The target is a putative PIN-family toxin component of a toxin-antitoxin system from Bacteroidota, possibly a single domain of it.

Target sequence: MNPKKIILDTNLWISFLISEKFNQIDRLIENKEIIIVFSEELIEEFIDVVNRPKLKKYFSKKDIERVLECLDEFALLVEVKSNVKICRDKKDNFLLNLSIDSEADFLLTGDKDLLVLEKIKSTKIVTFSHFITSLA

Starting binder, a 70-residue minibinder: QSESEPDAERLRKLIKELQKNGNLGEISDESLREVIELIKALLDSPGFNPREIFAAVIFLVEYLEKVAEQ

Folding the sequences together gives this model.
């Protein structure tokens, strides 16, 4: 059984952390019905952030490796090489290019500029609510 | 088992407070250190939820992007 590849918009991640909607995602991950896609570019930004002078003394090299091992074990990490520029917003185009290069099944977002596209290549662009309903 | 839940709840509450106050660019070094310590405690806990690590990573990246824009 192949899990569905899911990309979440950054705002959905923070919303899920704060609210109790994460229980639905947790069950899908545990059952291997979905796998979350992250970009390798996010990993590079994280490494850059934790190496800044304010943070470097609080994150050892071993701590960074532990975070990276968690990301590598529980997510699908993809390098973005595509460069389509369909949207005005650079961050929206990055999500579209990640969708292309990961061959993601779904891009979950509340952004109407992305939703209006309906899909990009084989990736369906939908809200979280529509995604959950489509699984029924 | 689920013994990491107190640290995860502390992390969620801290991030919620920081985001609710609209003070991402005003986060003190002490609050930032607390987020980092909670990430490390979660990683040390048996049975931690990887999703919480994912969200904390994204929060740190977004936080420092906003600080750099100022």
């Amino acid at each position: 059984m192949n899990p569905k590849k899911i990309i979440l918009d950054t705002n959905l991640w923070i919303s899920f952390l704060i609210s109790e909607k994460f229980n639905q995602i947790d069950r899908l991950i545990e059952n291997k019905e979905i796998i979350i896609v992250f970009s390798e570019e996010l990993i590079e930004e994280f490494i850059d952030v934790v190496n800044r002078p304010k943070l470097k003394k609080y994150f050892s090299k071993k701590d960074i490796e532990r975070v990276l091992e968690c990301l590598d074990e529980f997510a699908l990490l993809v390098e973005v090489k595509s460069n389509v520029k369909i949207c005005r917003d650079k961050k929206d185009n990055f999500l579209l290019n990640l969708s292309i290069d990961s061959e993601a099944d779904f891009l979950l977002t509340g952004d109407k500029d992305l939703l209006v596209l309906e899909k990009i290549k084989s990736t369906k662009i939908v809200t979280f609510s529509h995604f959950i309903t489509s699984l029924a | 088992q689920s013994e990491s839940e107190p640290d995860a709840e502390r992390l969620r509450k801290l991030i919620k407070e920081l985001q609710k106050n609209g003070n991402l660019g005003e986060i003190s070094d002490e609050s930032l250190r607390e987020v980092i310590e909670l990430i490390k405690a979660l990683l040390d806990s048996p049975g931690f939820n990887p999703r919480e690590i994912f969200a904390a990573v994204i929060f740190l990246v977004e936080y420092l992007e906003k600080v750099a824009e100022q």

All structures and binding outcomes here are computed predictions, not measurements.

## Trial 1: I15V+N49D+V57I

In the starting design, the initial incumbent, binder Ile15 touches target Leu17, binder Asn49 hydrogen-bonds to target Asp26, and binder Val57 touches target Phe46. The I15V+N49D+V57I variant's predicted affinity sinks below the incumbent's. Val15 and Ile57 add contacts with target Ile18 and Val67, respectively, but Asp49 puts a negative charge beside target Asp26. That repulsion is a plausible cause, though it is not isolated.

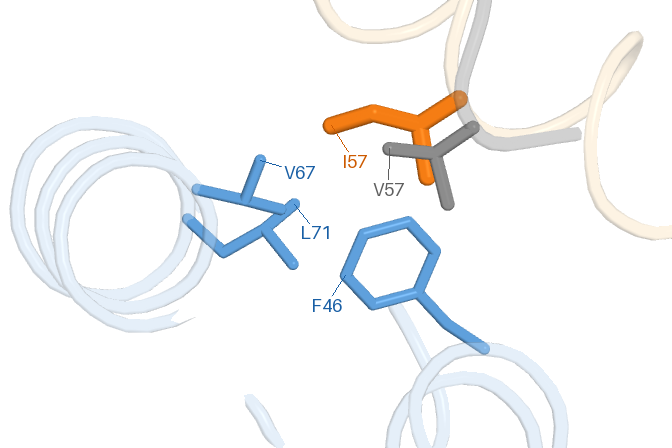
V57I with target Phe46, Val67 and Leu71; close-ups show the old side chain in gray, the new one in orange and target residues in blue. Each close-up shows one of several predicted models, with close polar atoms joined by dashes; the text counts only contacts that most of the models share.

## Trial 2: A55K

Binder Ala55, in helix 3, rests against target Leu17. With the incumbent as the baseline, A55K lowers predicted affinity. The variant has no reliable modelled placement on the target, perhaps because a charged side chain suits this hydrophobic spot poorly.

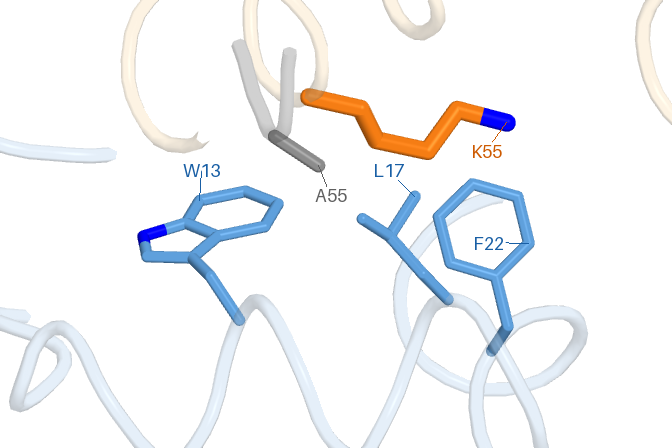
A55K with target Trp13, Leu17 and Phe22.

## Trial 3: R51M

Binder Arg51, in helix 3, lies against target Trp13 and Phe22 and forms a salt bridge with Asp26. In terms of predicted binding, R51M is neither a gain nor a loss. Methionine keeps the aromatic contacts and reaches target Ile25, Ile29 and Ile36, which may offset the lost salt bridge.

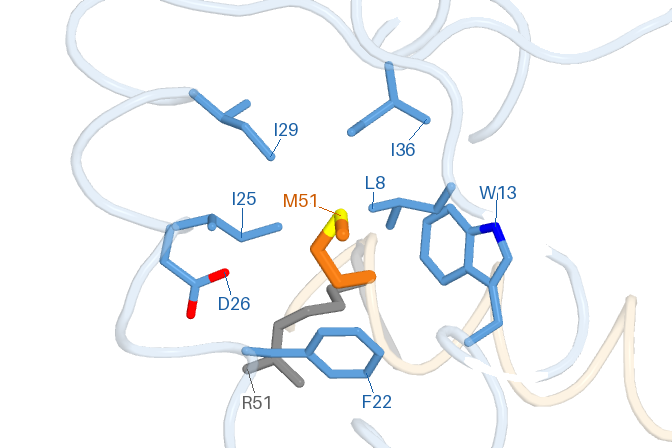
R51M with target Trp13, Phe22, Ile25, Asp26, Ile29 and Ile36.

## Trial 4: A55G

This change removes the methyl group with which binder Ala55 meets target Leu17. The variant's predicted affinity stays level with the incumbent's. Glycine only grazes target Trp13 and Leu17, suggesting that the methyl contributes little.

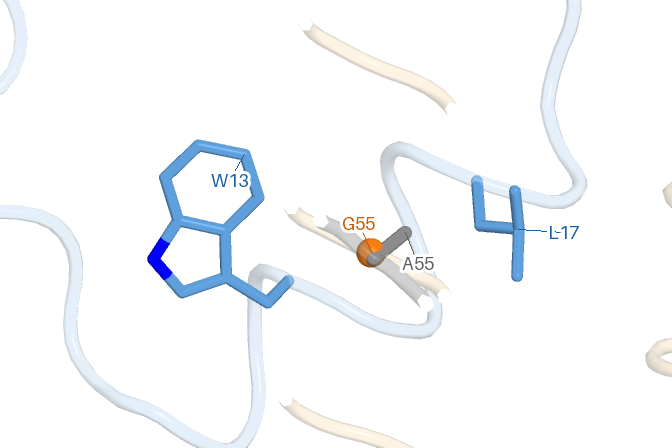
A55G with target Trp13 and Leu17.

## Trial 5: K40L+L43A+V61A

In binder helix 2, Lys40 bonds to the target's Tyr58 backbone and Asp63 side chain, and Leu43 touches target Arg66 and Val67. Binder Val61 meets target Leu42, Glu45 and Phe46. Together the changes lower predicted affinity relative to the incumbent. Leu40 touches target Phe59 and Asp63 but loses the polar bonds, Ala43 hardly reaches its partners, and Ala61 loses target Phe46. Any of these could be responsible.

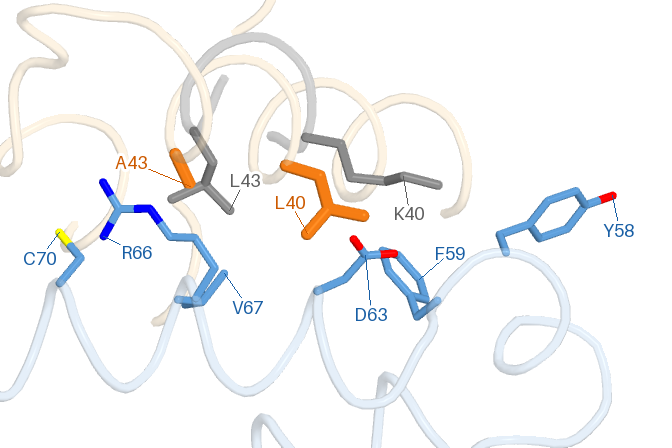
K40L+L43A with target Tyr58, Phe59, Asp63, Arg66 and Val67.

## Trial 6: L64P

Binder Leu64, late in helix 3, contacts target Val49 and Leu55. For predicted binding, L64P is neither a gain nor a loss. Only the contact with target Val49 survives. Proline usually disrupts helices, but a position this near the chain's end may be forgiving.

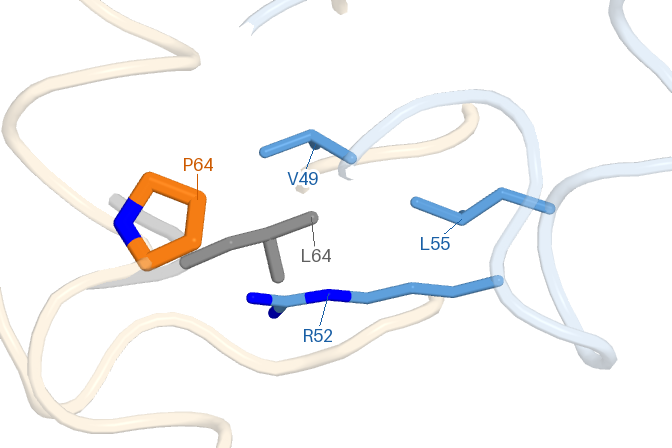
L64P with target Val49, Arg52 and Leu55.

## Trial 7: F54M

Binder Phe54, in helix 3, sits among target Trp13, Phe38, Leu71 and Phe74. The F54M variant's affinity is expected to match the incumbent's. Methionine trades target Phe74 for Ile36 and keeps the rest, so this pocket seems to need hydrophobic bulk more than a ring.

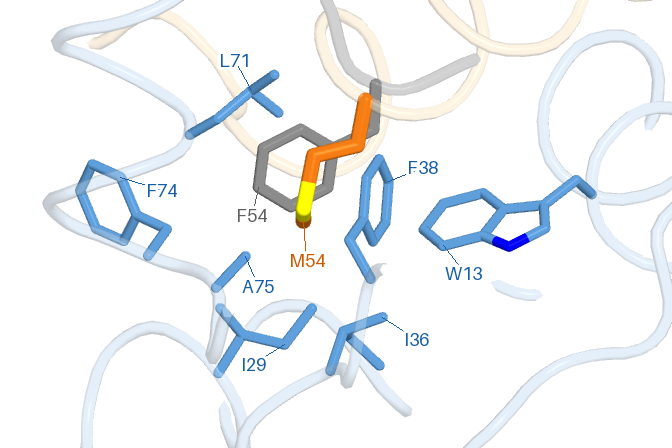
F54M with target Trp13, Ile36, Phe38, Leu71 and Phe74.

## Trial 8: V57I

Binder Val57, against target Phe46, now changes alone. V57I keeps predicted affinity at the incumbent's baseline. Isoleucine holds the same contact, so the loss in trial 1 more likely involves I15V or N49D.

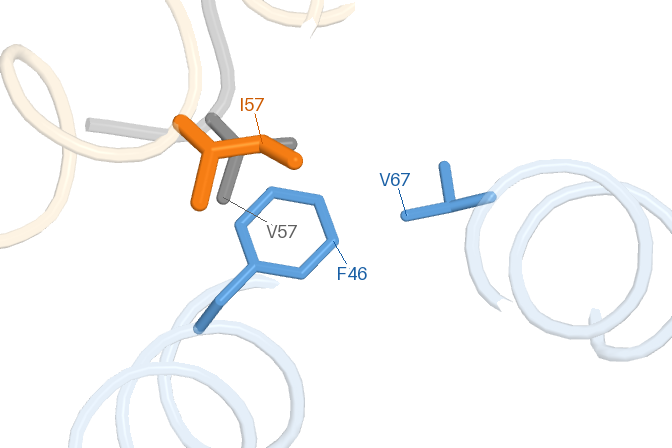
V57I with target Phe46 and Val67.

## Trial 9: K40Q+F54H+E65R

Binder Lys40 pairs with target Asp63, binder Phe54 fills the pocket by target Trp13 and Phe38, and binder Glu65 lies near target Glu45 while pairing with target Lys91. In predicted binding, the combination is a large step backward from the incumbent. No trustworthy bound arrangement emerges. A polar histidine in a hydrophobic pocket is one suspect, but the two charge changes could also contribute.

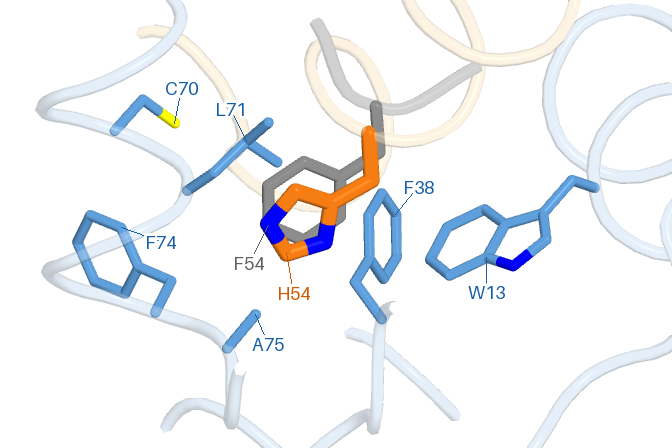
F54H with target Trp13, Phe38, Leu71 and Phe74.

## Trial 10: D29A+P50N+E65D

Binder Asp29 forms a salt bridge with target Lys54, binder Pro50 touches target Phe74, and binder Glu65 pairs with target Lys91. The variant's predicted affinity falls below the incumbent's. Ala29 loses its salt bridge, while Asn50 still meets target Phe74. Asp65 switches to target Arg52 and remains near the like charge of target Glu45. The lost bridge may matter, but the effects cannot be separated.

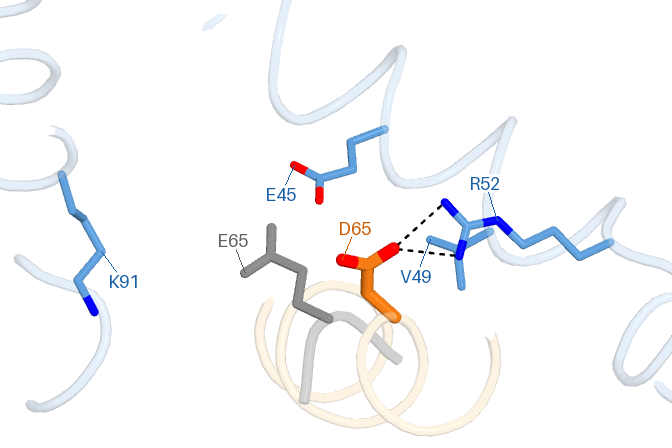
E65D with target Glu45, Val49, Arg52 and Lys91.

## Trial 11: R33E+L64G+V67T

Binder Arg33, in helix 2, leans on target Tyr58. In helix 3, binder Leu64 touches target Val49 and Leu55, and binder Val67 has no consistent partner. Against the incumbent, R33E+L64G+V67T raises predicted affinity, and the variant becomes the new incumbent. Glu33 stays on target Tyr58, while the Gly64 backbone and Thr67 both hydrogen-bond to target Arg52. Engaging that loop arginine may explain the gain, though no single change can be credited.

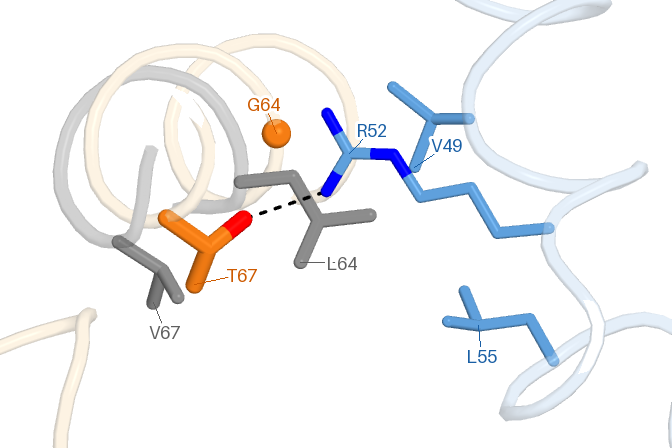
L64G+V67T with target Val49, Arg52 and Leu55.

## Trial 12: A55L

Binder Ala55 still touches target Leu17. In terms of predicted binding, A55L is an improvement over the incumbent and is carried forward. Leucine spans target Ile14, Leu17 and Ile18. It probably covers hydrophobic surface that alanine and glycine leave open, without the charge that lysine brings.

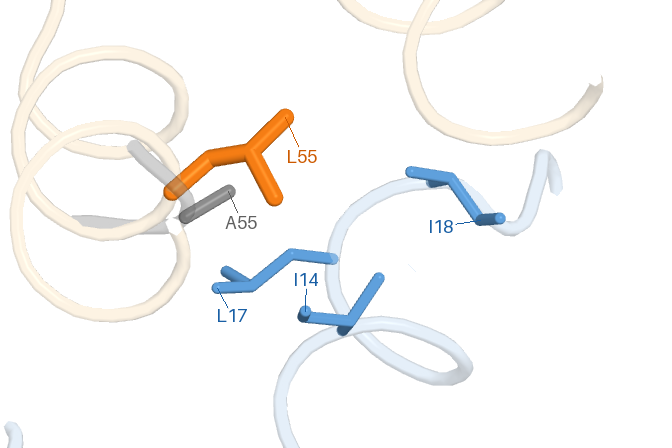
A55L with target Ile14, Leu17 and Ile18.

## Trial 13: I58G

Binder Ile58, midway along helix 3, contacts target Trp13, Ile14 and Leu42. The I58G variant's predicted affinity rises above the incumbent's, and the change is kept. Glycine makes little contact, but the binder's Phe54 backbone gains a hydrogen bond to target Trp13, and binder Val57 reaches target Phe38. Removing bulk may let the helix settle more favorably.

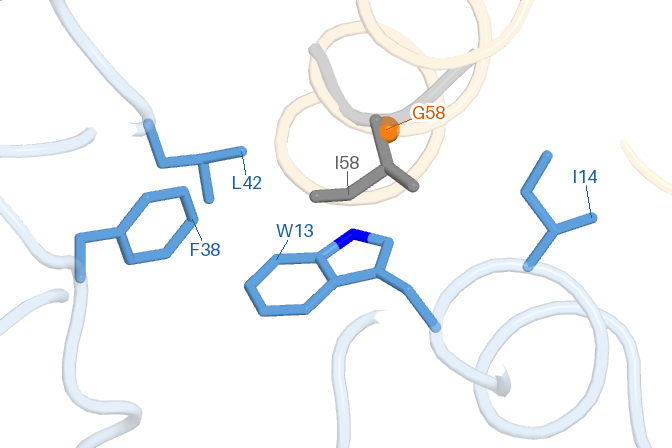
I58G with target Trp13, Ile14, Phe38 and Leu42.

## Trial 14: K16P

Binder Lys16, in helix 1, touches target Ile18. With the incumbent as the baseline, K16P lowers predicted affinity. Proline keeps that contact, but hydrogen bonds from binder Glu33 to target Tyr58 and from binder Gly47 to target Arg66 disappear. Proline may distort the helix and shift the rest of the binder.

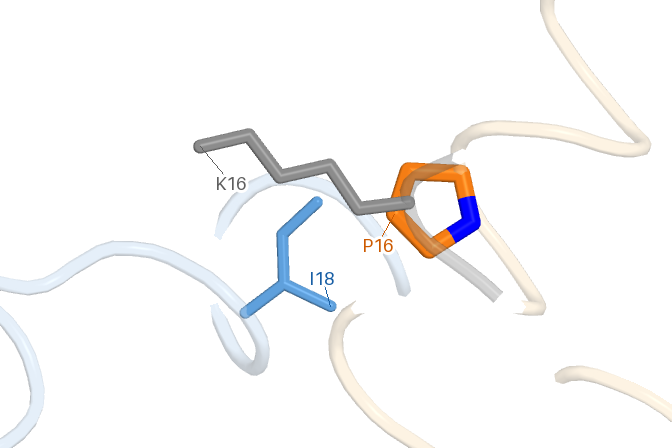
K16P with target Ile18.

## Trial 15: L43N

Binder Leu43 lies against target Asp63, Arg66 and Val67, with its backbone hydrogen-bonded to Arg66. For predicted binding, L43N is a large step backward from the incumbent. Its position on the target becomes uncertain. The site probably needs a sizeable nonpolar side chain, which also fits the loss of contact with alanine in trial 5.

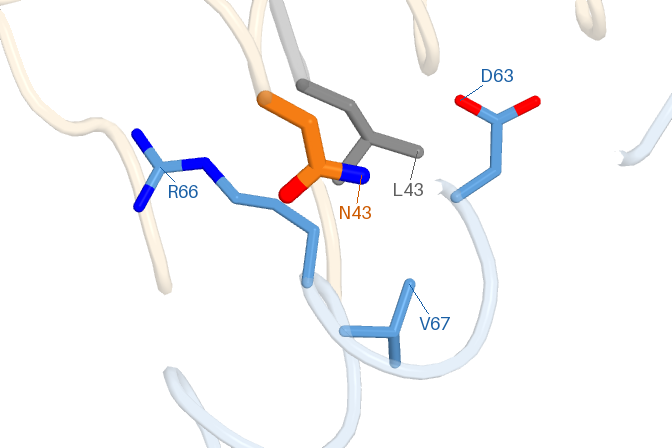
L43N, laid onto the incumbent's pose, with target Asp63, Arg66 and Val67.

## Trial 16: P50V

Binder Pro50 opens helix 3 against target Ile29 and Phe74. The P50V variant's affinity is predicted to stay level with the incumbent's, so proline remains. Valine keeps target Phe74 and exchanges Ile29 for Cys70, apparently an even trade between small nonpolar residues.

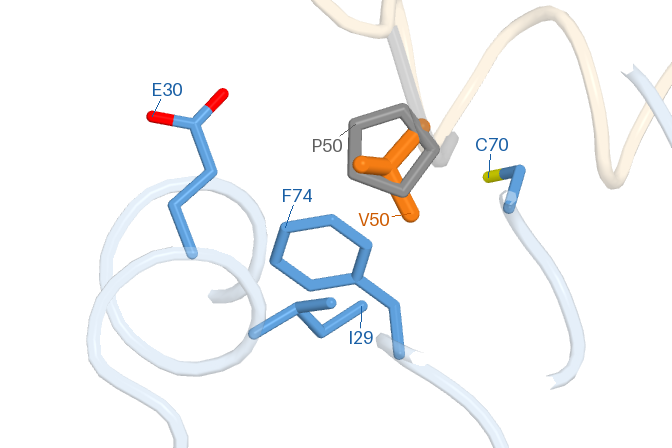
P50V with target Ile29, Cys70 and Phe74.

## Trial 17: V61A

Binder Val61, in helix 3, contacts target Leu42, Glu45 and Phe46. Relative to the incumbent, V61A alone sharply lowers predicted affinity. Alanine keeps the same partners, so the local contacts do not explain the drop. Farther away, binder Gly47 loses its bond to target Arg66, and binder Phe48 leaves target Glu69 and Phe74. Valine's bulk may help seat the whole helix, consistent with trial 5.

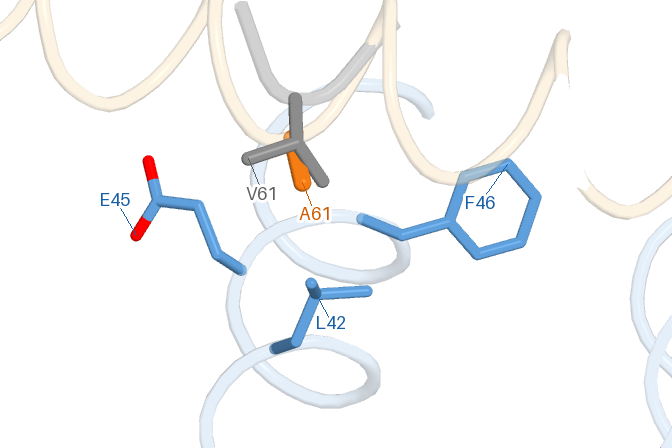
V61A with target Leu42, Glu45 and Phe46.

## Trial 18: L60W

Binder Leu60, in helix 3, sits against target Phe46 and Phe59. In predicted binding, L60W is a large step backward from the incumbent. Tryptophan adds target Val50 and Leu55, yet binder Gly47 and Phe48 lose the same contacts as in trial 17. The large ring may wedge the binder out of position.

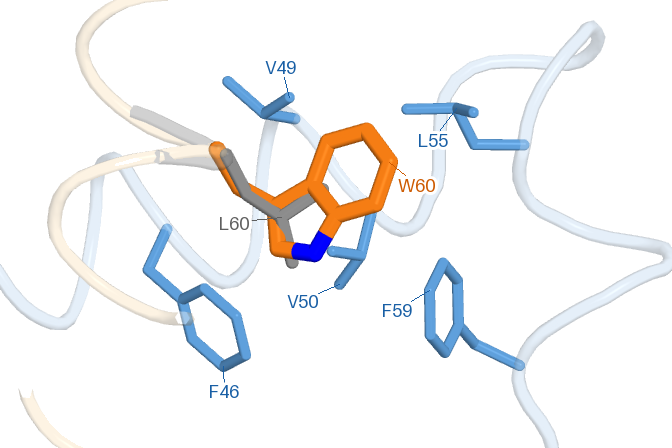
L60W with target Phe46, Val50, Leu55 and Phe59.

## Best design

The best design comes from trial 13 and carries R33E+A55L+I58G+L64G+V67T. Its interface is modelled with confidence, and its predicted binding is far better than the starting design's.

Final sequence: QSESEPDAERLRKLIKELQKNGNLGEISDESLEEVIELIKALLDSPGFNPREIFLAVGFLVEYGEKTAEQ

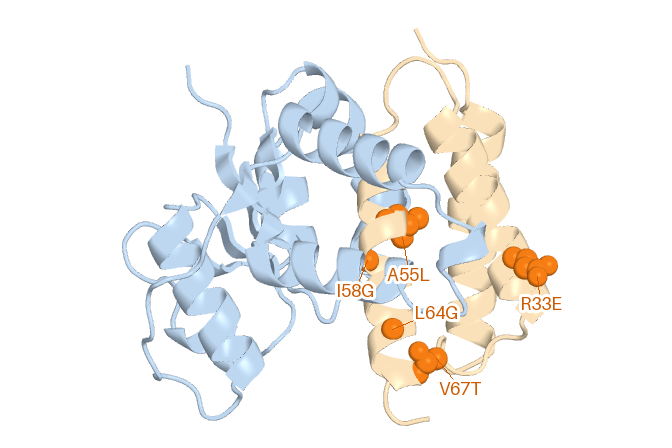
The final complex, with the target in pale blue, the binder in pale orange and side chains that differ from the start as orange spheres.

## What the target wants

The predictions favor a closely fitted hydrophobic face on binder helix 3. That means phenylalanine or methionine at 54 in the target's Trp13 and Phe38 pocket, leucine at 55 over target Ile14, Leu17 and Ile18, and medium aliphatic residues around target Phe46 (binder Val57, Leu60 and Val61). At binder position 58, glycine fares better than isoleucine. In helix 2, binder Leu43 appears important against target Arg66 and Val67.

Polar contacts surround this core. Binder Asp29 pairs with target Lys54, binder Lys40 with target Asp63, and binder Gly64 and Thr67 bond to target Arg52, although these positions were changed to or from those residues only in combinations. Binder position 50 accepts proline or valine, and 51 arginine or methionine.

The predictions disfavor lysine at binder position 55, asparagine at 43, alanine at 61, tryptophan at 60 and proline at 16. Histidine at 54 and an acid at 49, beside target Asp26, are also suspect on weaker evidence.